The target is Complexin-2 from Oscillospiraceae.

Target sequence: MEQILDVLYNYIQENRIAYYLNGDPEYCLAGRRMDEAEEWLEANLPPEARARLERLAAARAERDFRYERALFRCGLGLGLELAGSGWLPG

Starting minibinder sequence: GKTIVLSSRPTPKRAYYTAKLNPNTSVVFKLKKEKGKVKLNIFIFQSNLSLDETKEYEREVDLDDDVDFNDPKDIKKIRKLILKLIKELQ

Predicted structure:
Amino acid sequence: MEQILDVLYNYIQENRIAYYLNGDPEYCLAGRRMDEAEEWLEANLPPEARARLERLAAARAERDFRYERALFRCGLGLGLELAGSGWLPG
Amino acid sequence: GKTIVLSSRPTPKRAYYTAKLNPNTSVVFKLKKEKGKVKLNIFIFQSNLSLDETKEYEREVDLDDDVDFNDPKDIKKIRKLILKLIKELQ
């Protein structure tokens, strides 16, 4: 079961999520804002602080990875429960 | 076969790819567009080390700066590149 969930997650990451997110203008705007802020910080921080900023961003990416994977599993599980419960009237 | 889970959340100029190498070790790959190039930083996180002890490596990668971190074709190319790098780290 775990391996199948990881395969599905990779499939979404590679083939589906970009189409969804590219059509979300607020997500795209947030990405541009992130780039702008990081560029300012990189240009204005001393080297040691820049190194800490880079490590913070990487640590955040690691934490977010675990959160995203958990969210995917919870969402899939709820969807299966709804389908199995006869959610659709009929 | 072993499935490596690889997650990312790109912006126009940056992309962070995260994978777990083993129970105690995660790696974050940061791609950044810089003046005609794509630059790669690799951060290796281990469970027993502090943020200041995170190991960091820098490389140049075979990607033109017109790569689109949010385009599905480029995402597939980048994921393939990163999976190769993961094999080299192990």

Every structure and binding outcome described here is a computational prediction rather than a measurement.

## Variant 1: Pro12

Problem: Does changing the binder's Pro12 to Gly improve, impair or maintain binding?

Solution: It likely maintains predicted binding. In this loop, proline rests against the target's Gly31 and Arg32. Glycine gives up those contacts but forms a backbone hydrogen bond to target Asp35, while the neighboring binder Thr11 shifts its packing from target Met34 to Asp35. The gains may offset the losses. The starting design remains the current lead.

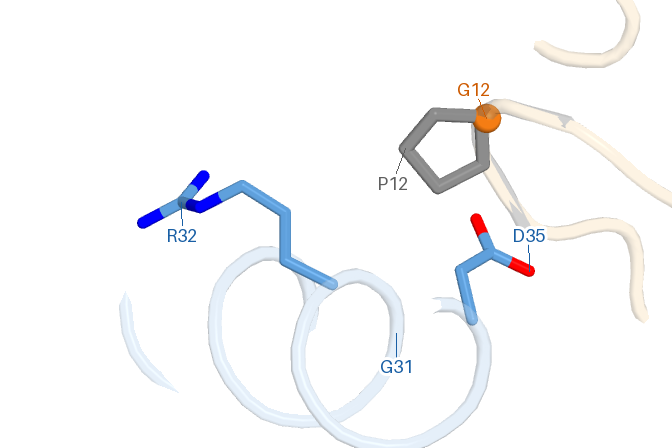
Pro12 to Gly, with the old residue in gray, the new one in orange, and target Gly31, Arg32 and Asp35 in blue. Each close-up shows one of several predicted models, with close polar atoms joined by dashes; the text follows the consensus of the predictions, so the two can differ.

## Variant 2: Ser7

Problem: Is binder Ser7 to Ala positive, negative or null for affinity?

Solution: Null, the prediction suggests. Serine, on the first strand, hydrogen bonds to the target's Tyr9 and Glu68. Alanine lacks the hydroxyl for this, but it stays against target Tyr9 and Phe65 and also touches Gln13. The hydroxyl appears dispensable, though with nothing gained, Ser7 stays.

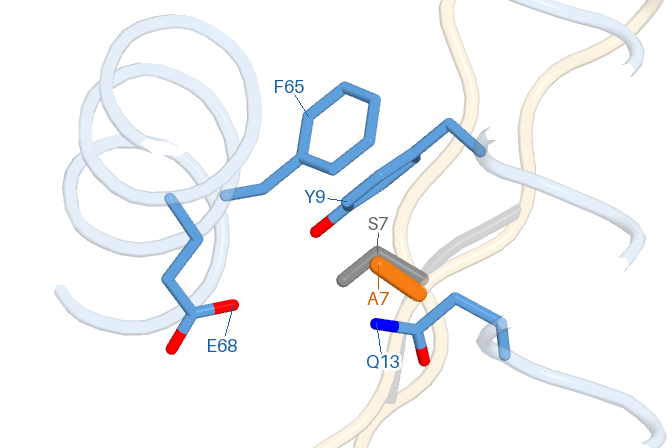
Ser7 to Ala, beside target Tyr9, Gln13, Phe65 and Glu68.

## Variant 3: Arg9

Problem: In what direction, if any, does binder Arg9 to Thr move binding?

Solution: Predicted binding stays put. Arginine reaches from the first strand to form salt bridges with the target's Asp64 and Glu68, whereas the short, neutral threonine only grazes target Tyr27 and Glu68. Salt bridges can be worth little overall because charged groups must shed water to form them, which may be the case here. Arg9 is retained.

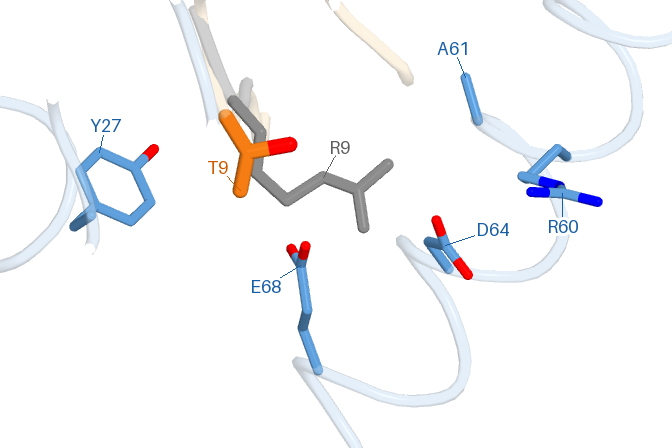
Arg9 to Thr, with target Tyr27, Asp64 and Glu68 among the surrounding residues.

## Variant 4: Thr11 and Lys76

Problem: With Thr11 to Tyr and Lys76 to Arg, is the binder worse than the current lead?

Solution: No, it is predicted to bind about the same. Tyrosine keeps the loop's contact with target Gly31 and Met34 but drops threonine's hydrogen bond to Asp35. On the binder's helix, arginine lies against target Glu14 as lysine does, without the hydrogen bond to Asn15. The preserved packing may be enough. Neither substitution is kept.

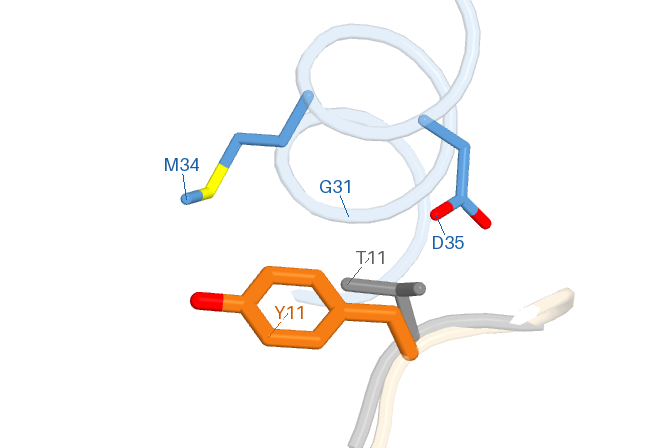
Thr11 to Tyr, near target Gly31, Met34 and Asp35.

## Variant 5: Val28

Problem: How does a binder with Val28 to Trp stack up against the current lead?

Solution: Roughly level in predicted binding. Valine, on the third strand, touches target Ala58, and the much larger tryptophan spreads across Ala57, Ala58 and Ala61. However, binder Tyr16 loses its contact with target Ala57 and Ala61, and binder Thr18 loses target Glu62. The new ring seems mostly to take over surface that is already covered. Val28 stays.

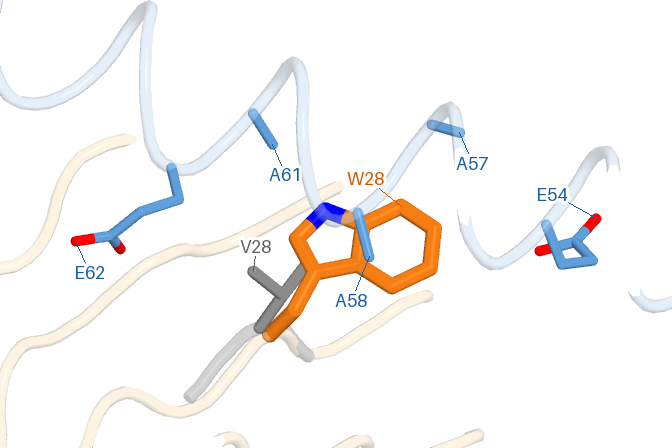
Val28 to Trp, facing target Ala57, Ala58 and Ala61.

## Variant 6: Phe45 and Ile75

Problem: Do binder Phe45 to Tyr and Ile75 to Gln together improve, impair or maintain binding?

Solution: They are expected to impair it. On the fourth strand, tyrosine preserves phenylalanine's packing against target Ala58 and Ala59 and adds a hydrogen bond to the Ala59 backbone. Position 75, in the binder's helix, only brushes the target with either side chain.

These contacts do not readily explain the decline. Placing polar groups in hydrophobic surroundings could be costly at either site, but the two effects cannot be separated. Both substitutions are dropped.

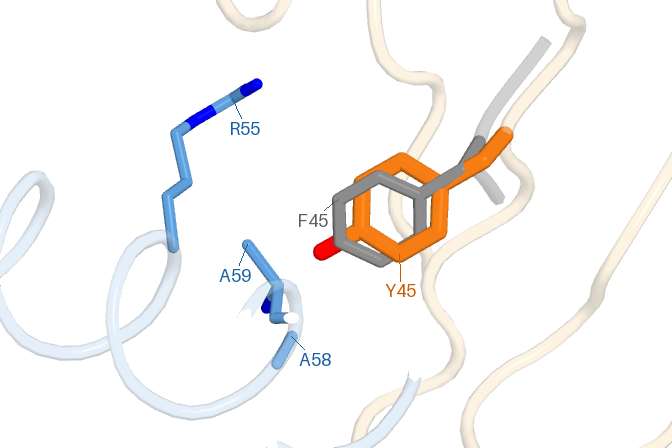
Phe45 to Tyr, alongside target Arg55, Ala58 and Ala59.

## Variant 7: Asn70

Problem: Would you rate binder Asn70 to Lys as positive, negative or null for affinity?

Solution: Most likely null, as computed. This loop residue hydrogen bonds to target Asn22 through its backbone, so the bond can survive a change of side chain. Lysine keeps it and also leans on Asn22, with no evident benefit. Asn70 remains.

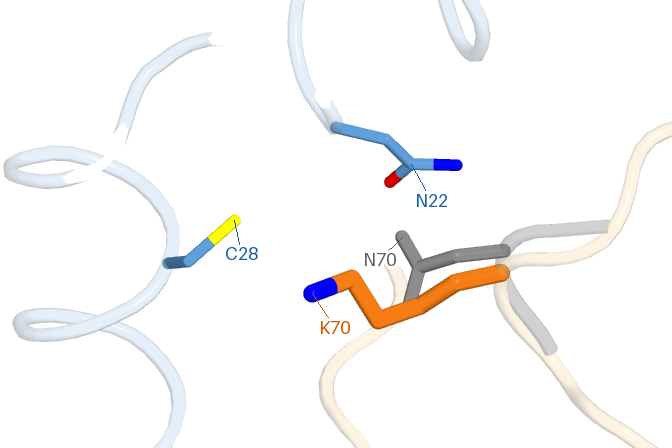
Asn70 to Lys, with target Asn22 and Cys28.

## Variant 8: Leu51 and Asp52

Problem: Which way, if any, do binder Leu51 to Tyr and Asp52 to Gln move binding?

Solution: Neither way, according to the prediction. Leucine lies against target Arg55 and makes a backbone hydrogen bond to it, while aspartate pairs with the charges of target Arg52 and Arg55. Neither replacement holds a lasting contact with the target. The rest of the interface apparently suffices without this part of the loop. The current lead is unchanged.

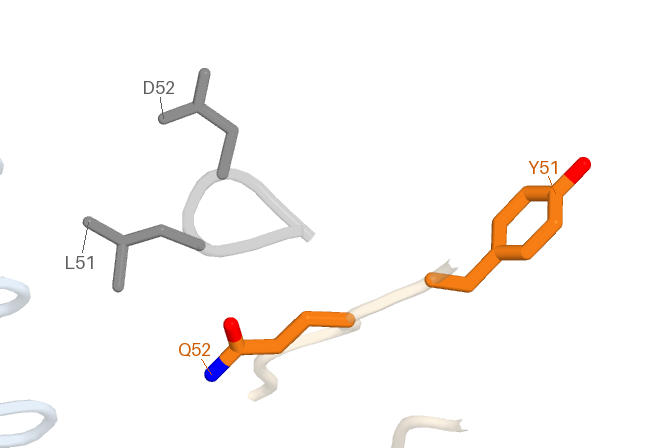
Leu51 to Tyr and Asp52 to Gln, with the old binder laid onto the new pose and no target residue close enough to draw.

## Variant 9: Leu6 and Arg79

Problem: Do Leu6 to Phe and Arg79 to Lys make a worse binder than the current lead?

Solution: No, modelled binding is about the same. Leucine's backbone hydrogen bond to target Asn10 gives way to phenylalanine packing against Asp6, Tyr9, Asn10 and Phe65. Next door, binder Val5 gains a backbone bond to target Asn10 but loses contact with Asp6 and Tyr9. On the binder's helix, lysine trades arginine's hydrogen bond to target Asn10 for a salt bridge with Glu14. This looks like a reshuffling of contacts, and neither substitution is adopted.

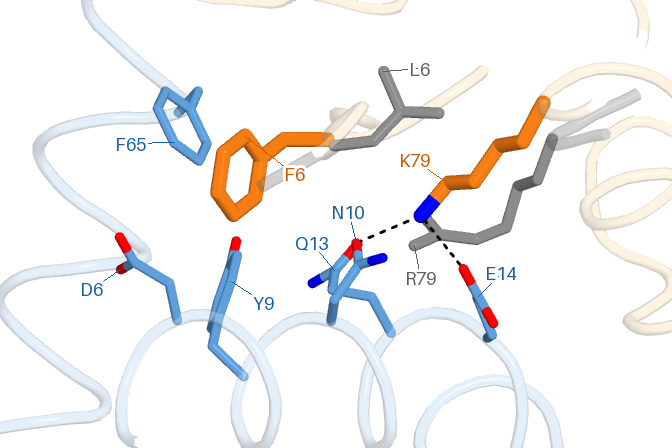
Leu6 to Phe and Arg79 to Lys, around target Asp6, Tyr9, Asn10, Glu14 and Phe65.

## Variant 10: Asp52

Problem: How does a binder carrying Asp52 to Glu compare with the current lead?

Solution: It is roughly level in computed binding. Aspartate forms salt bridges with target Arg52 and Arg55. The longer glutamate keeps the negative charge but pairs only with Arg52, also packing against it. The indifference fits the loop's tolerance in variant 8. Asp52 stays.

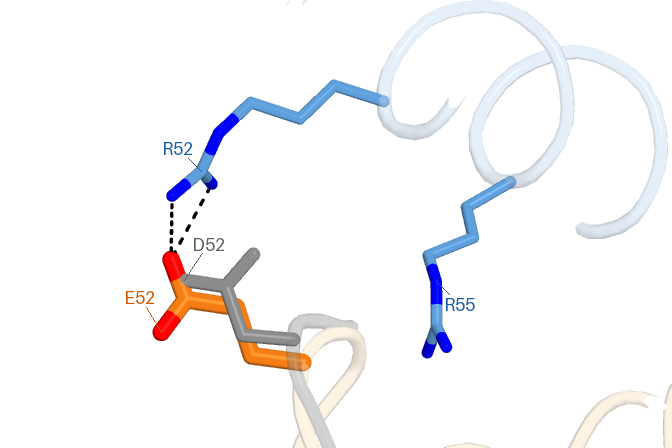
Asp52 to Glu, near target Arg52 and Arg55.

## Variant 11: Val5 and Thr18

Problem: Are binder Val5 to Thr and Thr18 to Val likely to improve, impair or maintain binding?

Solution: They are predicted to improve it. Valine and threonine are similar in shape, so these substitutions mainly change polarity. Thr5 keeps the loop's contacts with target Asp6, Tyr9 and Phe65 and adds the polar Asn10. Val18, on the second strand, keeps target Glu62 and Phe65 and adds the nonpolar Ala61. Elsewhere, binder Pro10 gains a backbone hydrogen bond to target Tyr27, and binder Phe45 reaches target Glu62.

Each side chain may now match its surroundings better, though neither can be credited alone. This variant becomes the current lead.

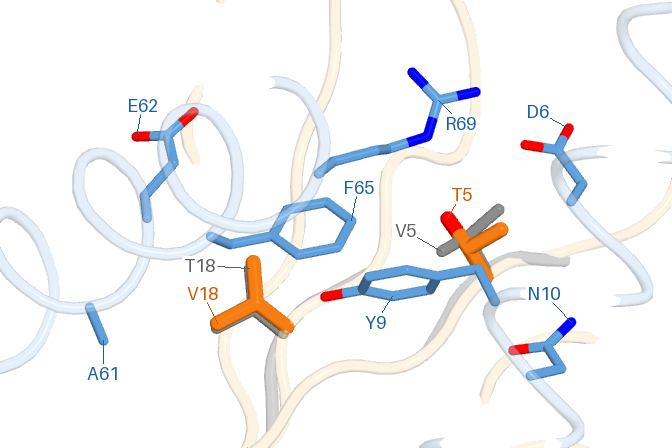
Val5 to Thr and Thr18 to Val, with target Asp6, Tyr9, Asn10, Ala61, Glu62 and Phe65.

## Variant 12: Lys20

Problem: Does binder Lys20 to Met count as positive, negative or null for affinity?

Solution: Null is the expected result. Lysine, on the second strand, puts a positive charge near target Arg66. Methionine removes that potential repulsion and settles against target Phe65. Meanwhile, binder Leu51 and Thr54 lose their hold on target Arg55. The changes may cancel, or the repulsion may be mild to begin with. Lys20 is retained.

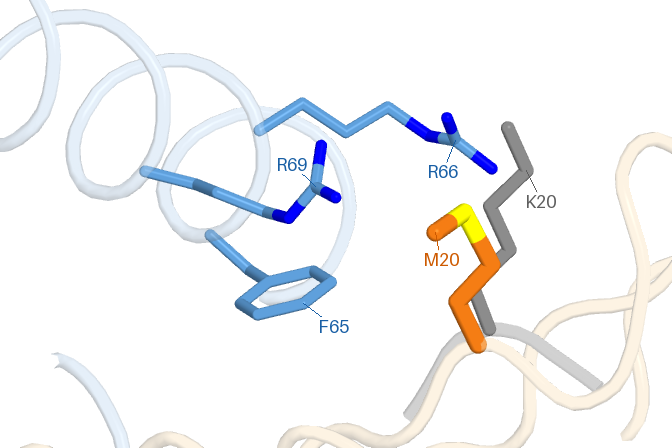
Lys20 to Met, beside target Phe65, Arg66 and Arg69.

## Variant 13: Val18

Problem: In what direction, if any, would binder Val18 to Ile move binding?

Solution: Downward, in the prediction. Isoleucine touches the same target residues as valine, namely Ala61, Glu62 and Phe65, while binder Phe45 loses its contact with target Glu62. One plausible reading is that valine already fills the space and the extra carbon disturbs the fit of the sheet against the helix. Val18 stays.

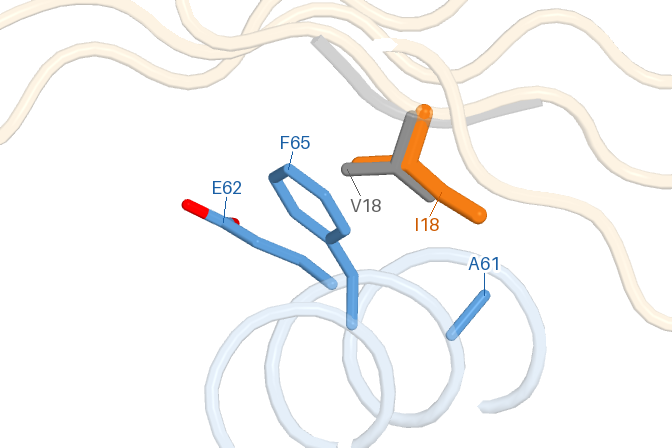
Val18 to Ile, against target Ala61, Glu62 and Phe65.

## Variant 14: Ser8

Problem: After Ser8 to Gln, is the binder worse than the current lead?

Solution: No, it is predicted to bind better. Serine, on the first strand, engages target Gln13 only through a backbone hydrogen bond. Glutamine lies along Gln13 and hydrogen bonds to both its backbone and its side chain. Its greater reach and an amide that can both donate and accept probably explain the gain, which comes despite lost hydrogen bonds from binder Ser7 to target Tyr9 and binder Pro10 to target Tyr27. Gln8 joins Thr5 and Val18 in the current lead.

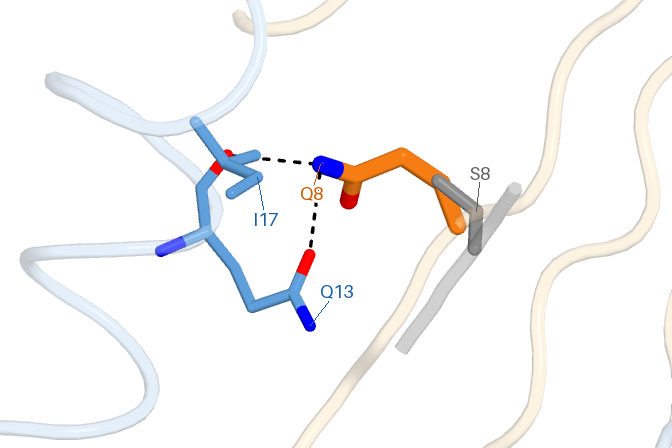
Ser8 to Gln, with target Gln13 and Ile17.

## Variant 15: Ser7

Problem: Where does a binder with Ser7 to Thr stand against the current lead?

Solution: About level in predicted binding. Serine now simply rests against target Tyr9 and Phe65. Threonine keeps those contacts, restores the hydrogen bond to Tyr9 and touches Gln13. Together with the earlier alanine variant, this suggests that a small side chain serves here with or without that bond. Ser7 remains.

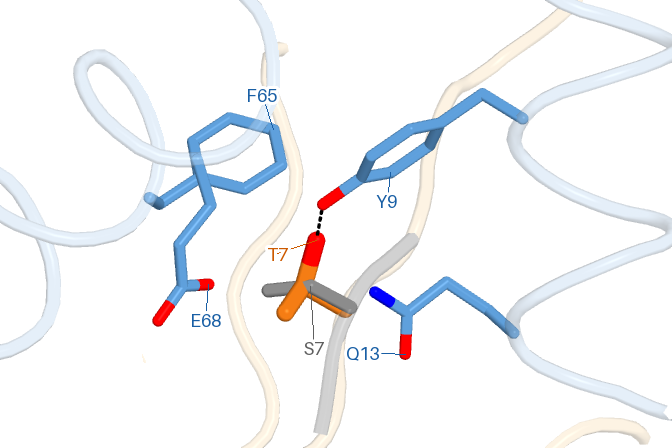
Ser7 to Thr, among target Tyr9, Gln13, Phe65 and Glu68.

## Variant 16: Pro12 and Lys73

Problem: Should binder Pro12 to Gly and Lys73 to Glu improve, impair or maintain binding?

Solution: They are expected to maintain it. Glycine again exchanges proline's packing against target Gly31 and Arg32 for a backbone hydrogen bond to Asp35. Position 73, on the binder's helix, has no persistent contact with the target in either form, which may be why reversing its charge goes unnoticed. Neither substitution is carried forward.

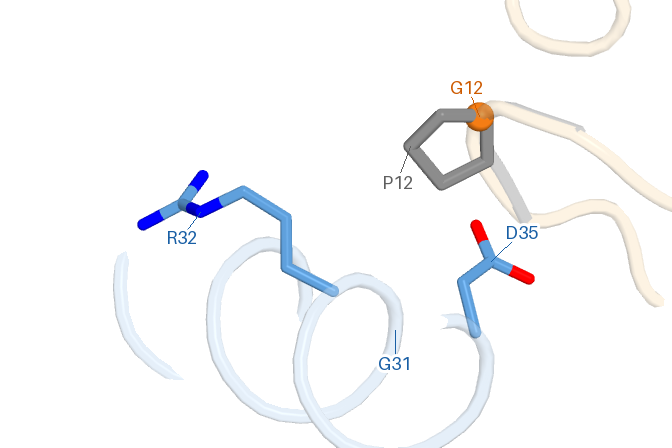
Pro12 to Gly, next to target Gly31, Arg32 and Asp35.

## Variant 17: Thr54

Problem: Is binder Thr54 to Ile positive, negative or null for affinity?

Solution: Positive, the prediction indicates. Both residues make the same backbone hydrogen bond to target Arg55, so their direct contacts do not explain the improvement. Nearby, binder Leu51 gains packing against target Arg52. The larger, nonpolar isoleucine may help the loop sit in a more favorable position. The substitution is kept.

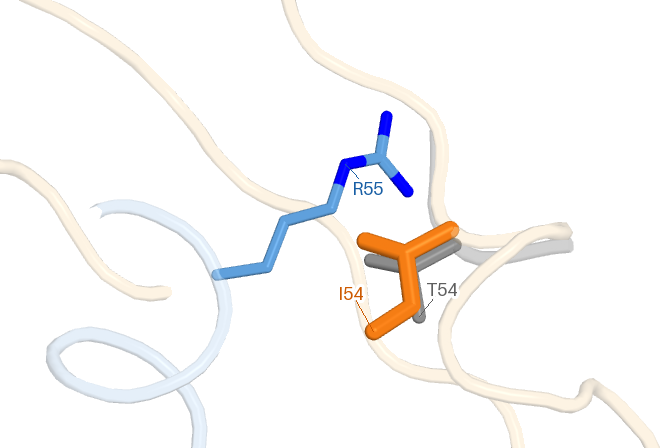
Thr54 to Ile, beside target Arg55.

## The resulting design

The best design overall combines Val5 to Thr, Ser8 to Gln, Thr18 to Val and Thr54 to Ile. It is predicted to bind far better than the starting design, and its interface is modelled with confidence.

Final sequence: GKTITLSQRPTPKRAYYVAKLNPNTSVVFKLKKEKGKVKLNIFIFQSNLSLDEIKEYEREVDLDDDVDFNDPKDIKKIRKLILKLIKELQ

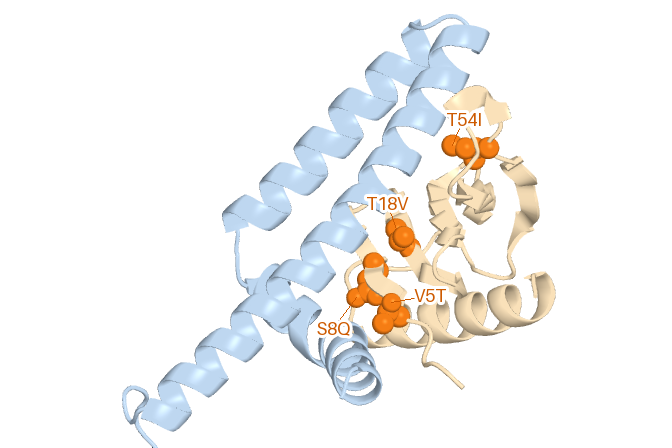
The whole final complex, with the target in pale blue, the binder in pale orange and the side chains that differ from the start as orange spheres.

## What this target wants

The predictions favor a closely fitted, largely nonpolar sheet over the target's helical stretch of Ala57, Ala58, Ala59, Ala61 and Phe65. The binder supplies it with compact valines at positions 18 and 28 and the aromatic Tyr16, Phe43 and Phe45. Near target Asn10 and Gln13, they favor backbone hydrogen bonds from binder Ile4 and Leu6 and a long, neutral amide at position 8. Serine, alanine and threonine all serve at position 7, while Thr5 is supported only in combination with Val18. In the loop facing target Arg52 and Arg55, isoleucine is preferred to threonine at binder position 54.

The modelled interface also sets binder Lys13, Arg14, Lys30 and Lys32 against the target's acidic Asp35, Glu38, Glu39, Glu42 and Glu54. Positive side chains look appropriate there, although no variant tests them.

The predictions argue against enlarging binder Val18 to Ile and against combining Phe45 to Tyr with Ile75 to Gln. They show no advantage for the variants with bigger rings at positions 6, 11, 28 or 51, and little sensitivity to the salt bridges at positions 9 and 52. On the whole, they favor side chains whose size and polarity fit the local surface over added bulk.